# Minibinder design against an organic hydroperoxide resistance regulator

The site on this target, the organic hydroperoxide resistance transcriptional regulator from Hyphomicrobiales, is a mostly nonpolar helical surface made largely of small residues and prolines. With few charged groups to pair with, a binder has to find its grip in shape and exposed backbone. All structures and outcomes here come from computation, not measurement.

Target sequence: MTGMDDGRSLEGQFCFALYSATHAVMRSYRPLLEPLGLTYPQYLVMLVLWEAGEETVGGIADRMFLDPSTLTPLLKRLEAMGLVTRRRNPDNERQLIIGLTDAGRALQEKARAIPQALLCASGRALPDLLALRDELKGIRSAFDAVRGADSAGGDSTAAANPV

Starting binder, 82 residues: DKKKYTLYVKITKYKDKKQASFLSKAEVNNYKQNGYKASASEKGDDFYLSFEFKSKEEFEKHSKELREFFKAFGIEIEISER

Backbone model:
């Protein structure tokens, strides 16, 4: 386990590789999203809605692997921009349903080519990126499972260390 | 001894300079990673790309693909072989 032998080295840290790669990708999205008026998290919300048509706040949070409270400011901003709507679920008044406006639907066409631009910027073949995506999904699931076990104990911990 | 077909792209009409710059660099990087000689340069507000191909068929195929790629972002490109 060379990462532990390189424990003092930034270059040897697996979690730093994830961190730095994420930031590089997010910076690359900026020139593509800024002309649309979207931040990256807002774009992710729009991706959920373009696929589903509408979804509850909890459903969006689940698909983004976030707490619903983290979404509230994002959704309020998207609503203020005229891209989404919020209404109460008639079958459960404590749930809000988020839908698309006509402007929100129309924005999808302007965003349609963004994935291809990111693929080009990566310089990688699509199958290689899809394989990496599946590996990252597995890593996320493993860490979420450990954290969920801790949460079941009622403990709000920040004791998770990078590996 | 080998015939080369160099595709020259000039970009002068776009709505967002940062986007046009990123897309230009993204395509050059894409072609480099796939084994092609490619370059990008900027003069003032204009972007200049070049891509070297070994056949006329590749030149024509990639001319069409590059035009469609940039068109998806509202960017009209000028293509030449010189």
């Amino acid at each position: 386990m060379t990462g532990m032998d390189d424990g003092r080295s930034l270059e040897g840290q697996f979690c730093f590789a994830l961190y730095s790669a994420t930031h590089a990708v997010m910076r690359s999205y900026r020139p593509l999203l800024e002309p649309l008026g979207l931040t990256y998290p807002q774009y992710l919300v729009m991706l959920v809605l373009w696929e589903a048509g509408e979804e509850t706040v909890g459903g969006i949070a689940d698909r983004m692997f976030l707490d619903p409270s983290t979404l509230t400011p994002l959704l309020k901003r998207l609503e203020a921009m005229g891209l989404v709507t919020r209404r109460r679920n008639p079958d459960n008044e404590r749930q809000l349903i988020i839908g698309l406006t006509d402007a929100g639907r129309a924005l999808q066409e302007k965003a349609r080519a963004i994935p291809q631009a990111l693929l080009c910027a990566s310089g990688r073949a699509l199958p290689d990126l899809l394989a990496l995506r599946d590996e990252l999904k597995g890593i996320r699931s493993a860490f979420d499972a450990v954290r969920g076990a801790d949460s079941a104990g009622g403990d709000s911990t920040a004791a998770a260390n990078p590996v | 001894d080998k015939k080369k077909y160099t595709l020259y792209v000039k970009i002068t009409k776009y709505k967002d300079k940062k986007q046009a710059s990123f897309l230009s660099k993204a395509e050059v990087n894409n072609y480099k990673q796939n084994g092609y000689k490619a370059s990008a340069s900027e003069k003032g507000d204009d972007f200049y790309l070049s891509f070297e191909f070994k056949s006329k068929e590749e030149f024509e195929k990639h001319s069409k693909e590059l035009r469609e790629f940039f068109k998806a972002f509202g960017i009209e490109i000028e293509i030449s072989e010189r």

The site spans two stretches of the target: Ser28, Pro31, Leu32, Glu34 and Pro35 in one, and Ala113, Ile114, Ala117, Cys120, Ala121 and the loop residue Gly123 in the other. The binder faces them mainly with its two helices. Every mutation is in the binder and is compared with the baseline, the best design up to that step.

Step 1. F22H and A26S, both in helix 1, are predicted to be severely damaging. In the baseline, Phe22 bridges the two stretches by touching target Ser28, Pro31, Leu32 and Ala121, while Ala26 rests on target Cys120 and Ala121. The variant has no reliably modelled binding position. Both mutations put polar groups against a largely nonpolar surface, a likely cost, though their shares cannot be separated. The baseline stays.

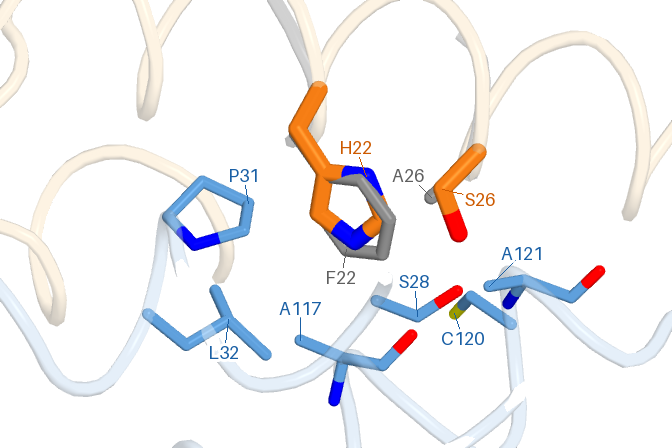
F22H and A26S, laid onto the earlier design's pose, near target Ser28, Pro31, Leu32, Ala117, Cys120 and Ala121, with old side chains gray, new ones orange and target residues blue. Here and below, any dashes link polar atoms that lie close in one sampled model; the description keeps to bonds found in a majority of the models.

Step 2. With E27A and Q33L in helix 1, the design ranks higher. Ala27 only grazes target Cys120, as the glutamate did, and Leu33 makes less contact with target Gly123 than the glutamine. Binder Asn30 gains a hydrogen bond to the Cys120 backbone, and binder Phe69 now reaches that cysteine. In exchange, binder Ala26 leaves Cys120, and binder Asn29 loses its hydrogen bond to the target Ala121 backbone. These mixed shifts do not clearly explain the gain. Both mutations enter the baseline.

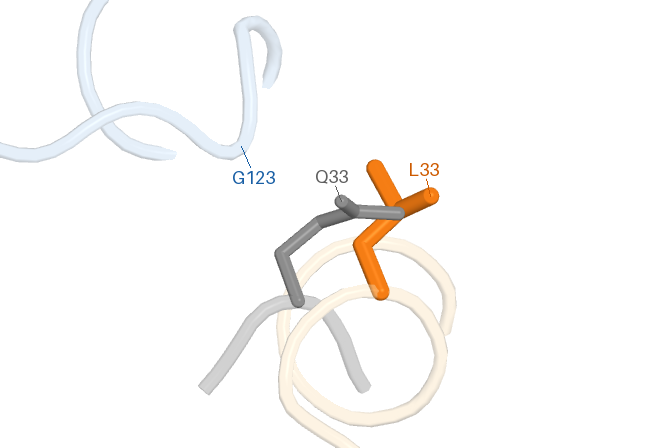
Q33L beside target Gly123.

Step 3. The modelled interface improves with L33G. Position 33 still just brushes target Gly123, but binder Ala26 returns to target Cys120, and binder Asn29 both rests against target Ala121 and bonds to its backbone again. Binder Gln19 loosens from target Pro35, and the Asn30 bond gained in step 2 disappears. Glycine usually costs helix stability, but here removing the side chain may let helix 1 settle better against the target. Gly33 is carried forward.

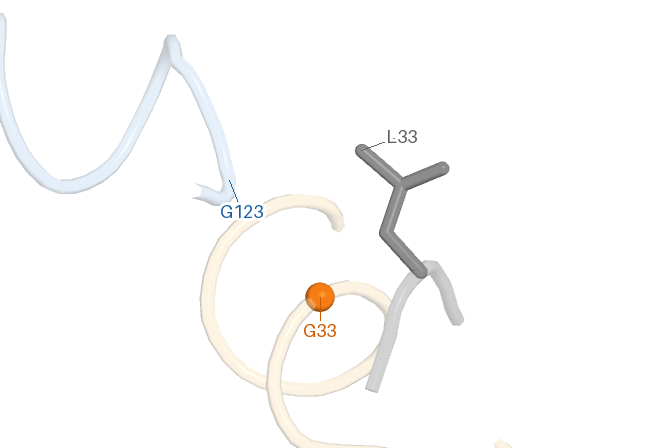
L33G beside target Gly123.

Step 4. F22L in helix 1, paired with A72R in helix 2, ranks far lower. Leu22 keeps target Ser28, Pro31 and Leu32 but falls short of Ala121, while Arg72 lies against target Ala113, which the alanine scarcely reached. Leucine preserves nonpolar character, so the ring's reach across the site may be what is missing. A charge beside a nonpolar patch could also be responsible. Neither mutation is kept.

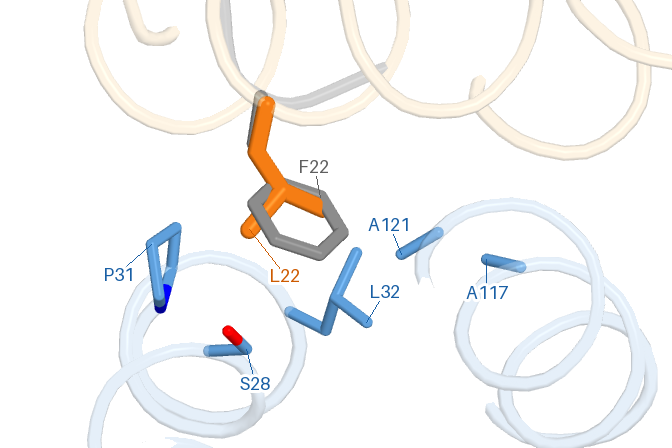
F22L among target Ser28, Pro31, Leu32, Ala117 and Ala121.

Step 5. Two loop mutations, D16Y and G74D, are predicted to be advantageous. Tyr16 settles against target Pro35, which the aspartate only skimmed in the baseline. Position 74 has no lasting target contact as either residue. Aromatic rings pair well with proline, making tyrosine the more plausible contributor, although it is not tried alone. Both join the baseline.

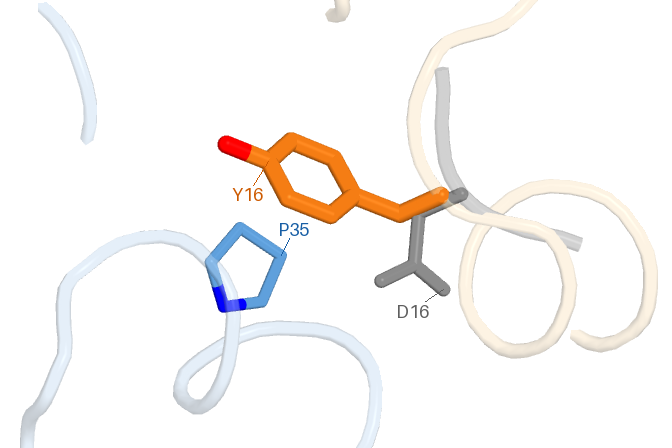
D16Y beside target Pro35.

Step 6. N30A in helix 1 is predicted to be tolerated, with little change in rank. Like the asparagine, Ala30 sits against target Cys120 and forms a backbone-to-backbone hydrogen bond with it. That bond needs no side-chain amide, which probably explains why alanine suffices. The baseline retains Asn30.

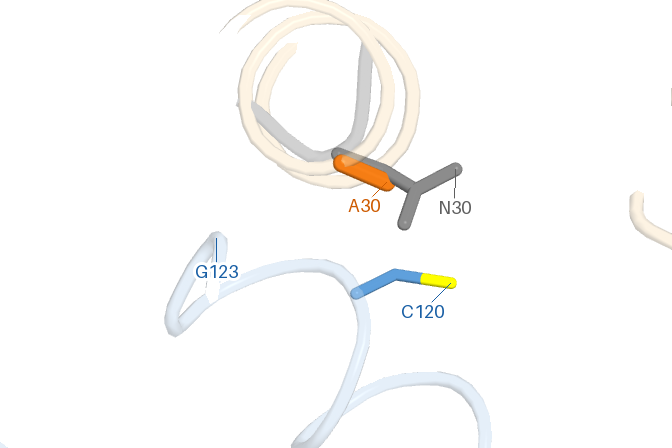
N30A near target Cys120 and Gly123.

Step 7. On making F69H in helix 2, the modelled interface deteriorates. Phe69 covers target Ala117 and Cys120, whereas His69 holds no consistent contact. The smaller, more polar ring seems a poor match for these two nonpolar side chains. Phe69 stays.

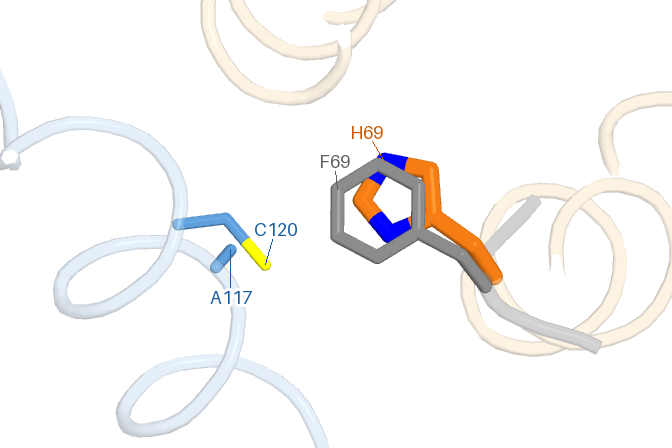
F69H near target Ala117 and Cys120.

Step 8. Y8L in strand 1 ranks about level with the baseline. Neither the aromatic nor the aliphatic side chain engages the target, and the mutation is not adopted.

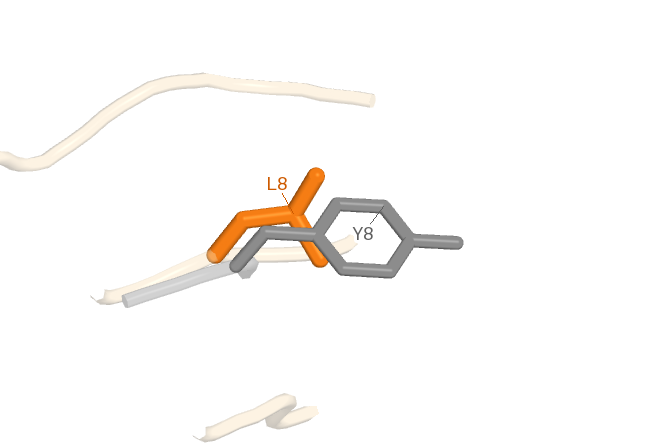
Y8L, with no target residue close enough to draw.

Step 9. E42Q in strand 2 and E81Q in strand 4 are predicted to be harmless. They remove two negative charges at positions that lack stable target contact before and after. The baseline keeps both glutamates.

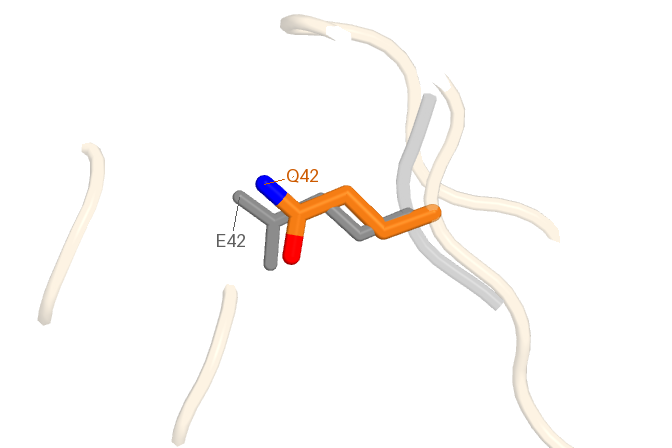
E42Q, with no target residue in range.

Step 10. K32R in helix 1 and K54Y in a loop leave the rank essentially unchanged. One conserves a positive charge and the other trades one for a ring, but neither position holds on to the target in either form. Both lysines remain.

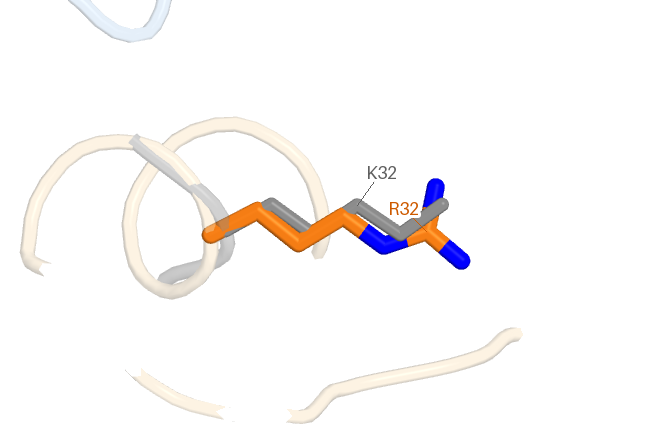
K32R, too far from the target for any of its residues to appear.

Step 11. I11V in strand 1 is predicted to be neutral. It trims one carbon from a side chain that is not part of the interface, and it is not carried forward.

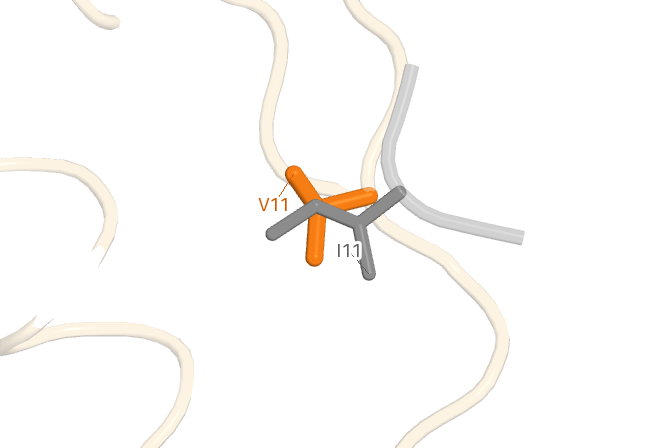
I11V, with no target residue nearby to show.

Step 12. E81Q, now alone, ranks much the same as the baseline. As in step 9, this strand position makes no sustained target contact, and its charge appears unimportant. Glu81 stays.

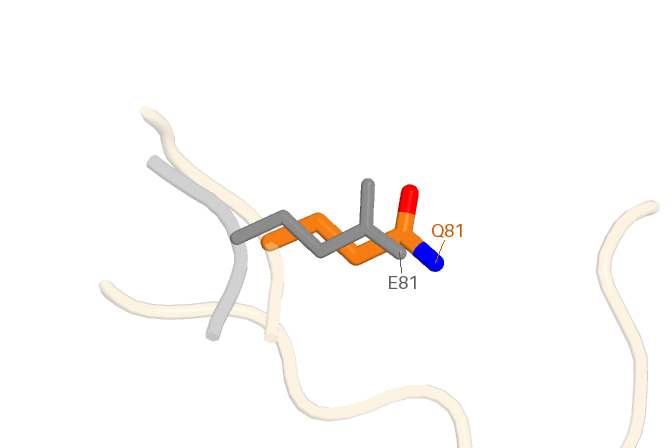
E81Q, with no target residue near enough to include.

Step 13. K18H in helix 1 together with F69V in helix 2 is predicted to be very harmful. His18 skims target Pro31 and Glu34 just as the lysine did, and binder Tyr16 picks up contact with Glu34. Val69, however, loses both target Ala117 and Cys120. Valine is nonpolar but short and poorly suited to helices, so it is the likelier cause, though losing the lysine's charge near Glu34 may contribute. Both are dropped.

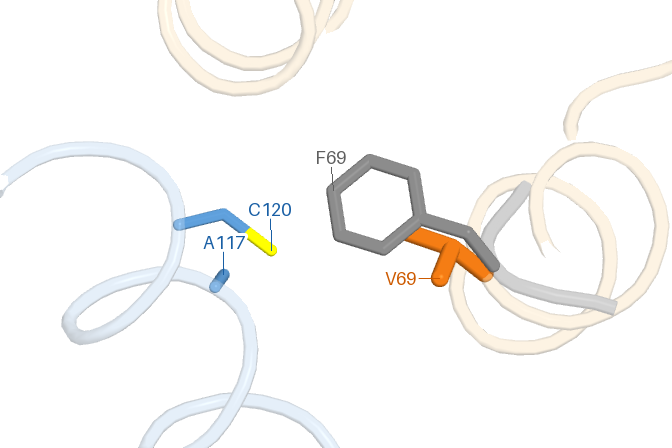
F69V near target Ala117 and Cys120.

Step 14. With Q19Y and N30I in helix 1, the design ranks much lower. In the baseline, Gln19 lightly touches target Pro31, Leu32 and Pro35, and Asn30 lies against target Cys120. The variant cannot be placed on the target with confidence, so its contacts are unknown. Since alanine is tolerated at 30, loss of the amide is an unlikely explanation. Crowding by the branched isoleucine, the large tyrosine or both is more plausible. The baseline is unchanged.

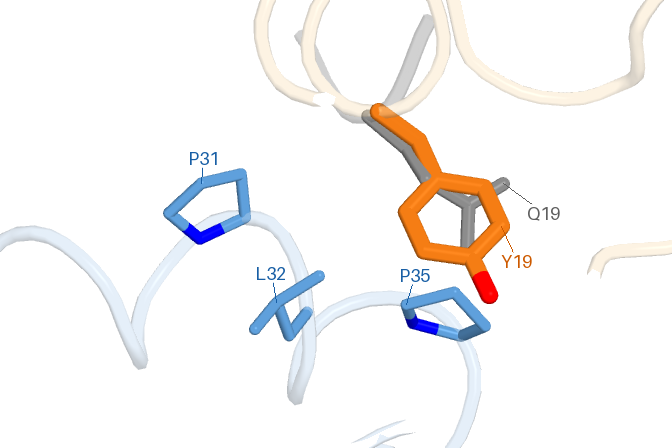
Q19Y near target Pro31, Leu32 and Pro35.

Step 15. G33Q, which restores the starting residue, is predicted to be damaging. Gln33 grazes target Ser122 as well as Gly123, binder Asn30 gains a hydrogen bond to the target Cys120 backbone, and binder Phe69 adds target Gln116. But binder Ala26 leaves Cys120, and binder Asn29 loses both its packing and its hydrogen bond at target Ala121. This largely reverses step 3, suggesting that in this baseline a long side chain at 33, polar or not, shifts helix 1 unfavorably. Gly33 remains.

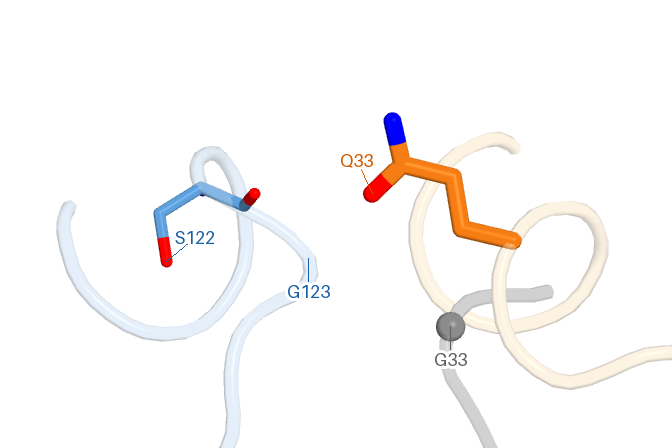
G33Q beside target Ser122 and Gly123.

Step 16. H62Y in helix 2 makes no appreciable difference to the rank. Although this helix carries interface residues, neither ring at 62 has regular contact with the target. His62 is retained.

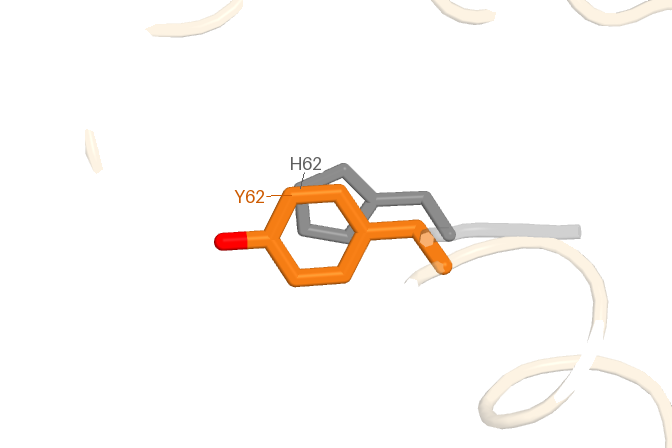
H62Y, with no target residue within drawing range.

Step 17. F69R in helix 2 ranks lower. Arg69 still reaches target Cys120 but gives up Ala117. A flexible, charged chain apparently cannot cover this patch as a flat nonpolar ring does, in keeping with steps 7 and 13. The baseline keeps Phe69.

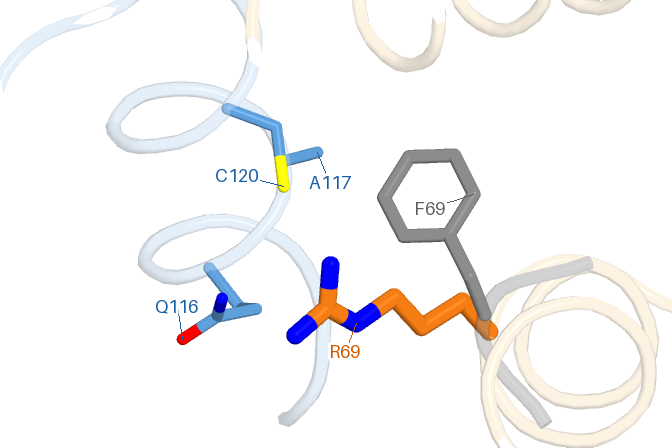
F69R near target Gln116, Ala117 and Cys120.

Step 18. T6I in strand 1 is predicted to be tolerated, without a gain. Both side chains are branched residues suited to a strand, and neither stays in touch with the target. The mutation is not kept.

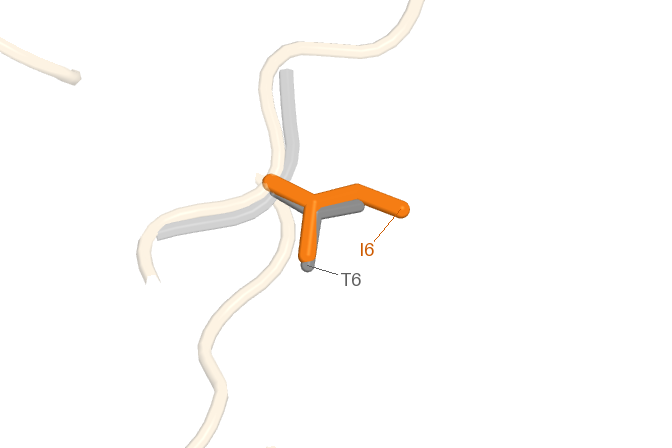
T6I, with no target residue close enough to show.

The best design overall is the baseline from step 5, carrying D16Y, E27A, Q33G and G74D. It ranks far higher than the start, and its interface is predicted with confidence.

Final binder: DKKKYTLYVKITKYKYKKQASFLSKAAVNNYKGNGYKASASEKGDDFYLSFEFKSKEEFEKHSKELREFFKAFDIEIEISER

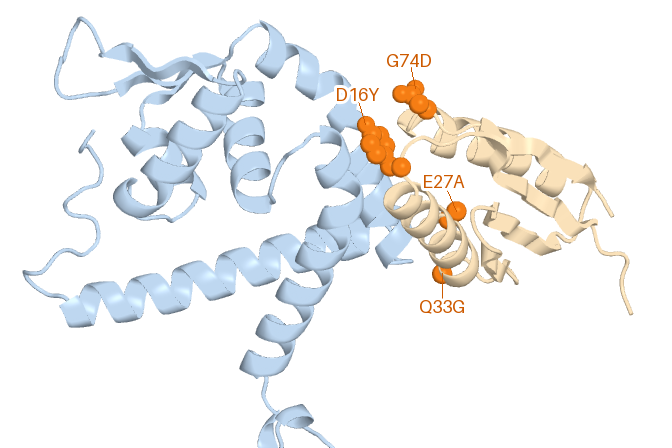
The final complex, with the target pale blue, the binder pale orange and side chains that differ from the start as orange spheres.

For this target, the predictions favor broad nonpolar side chains at the center of the interface. Binder Phe22 spans target Ser28, Pro31, Leu32 and Ala121, and binder Phe69 covers target Ala117 and Cys120. Binder Phe73, on target Leu32, Ala113, Ile114 and Ala117, and binder Leu23, on target Leu32, complete the patch, though neither is varied. At the edge, they favor the design with Tyr16 against target Pro35, a mutation made together with G74D.

Along helix 1, they favor compact residues near the target's Cys120 to Gly123 stretch: alanine at 26, asparagine or alanine at 30, and glycine at 33. Asn29 and the backbone at 30 supply hydrogen bonds to the target's backbone.

They disfavor histidine or arginine at 69 and leucine or glutamine at 33. The largest predicted losses come from paired mutations that either replace Phe22 or Phe69 or add bulk at 19 and 30. The mutations tried only at positions away from the interface offer no predicted benefit.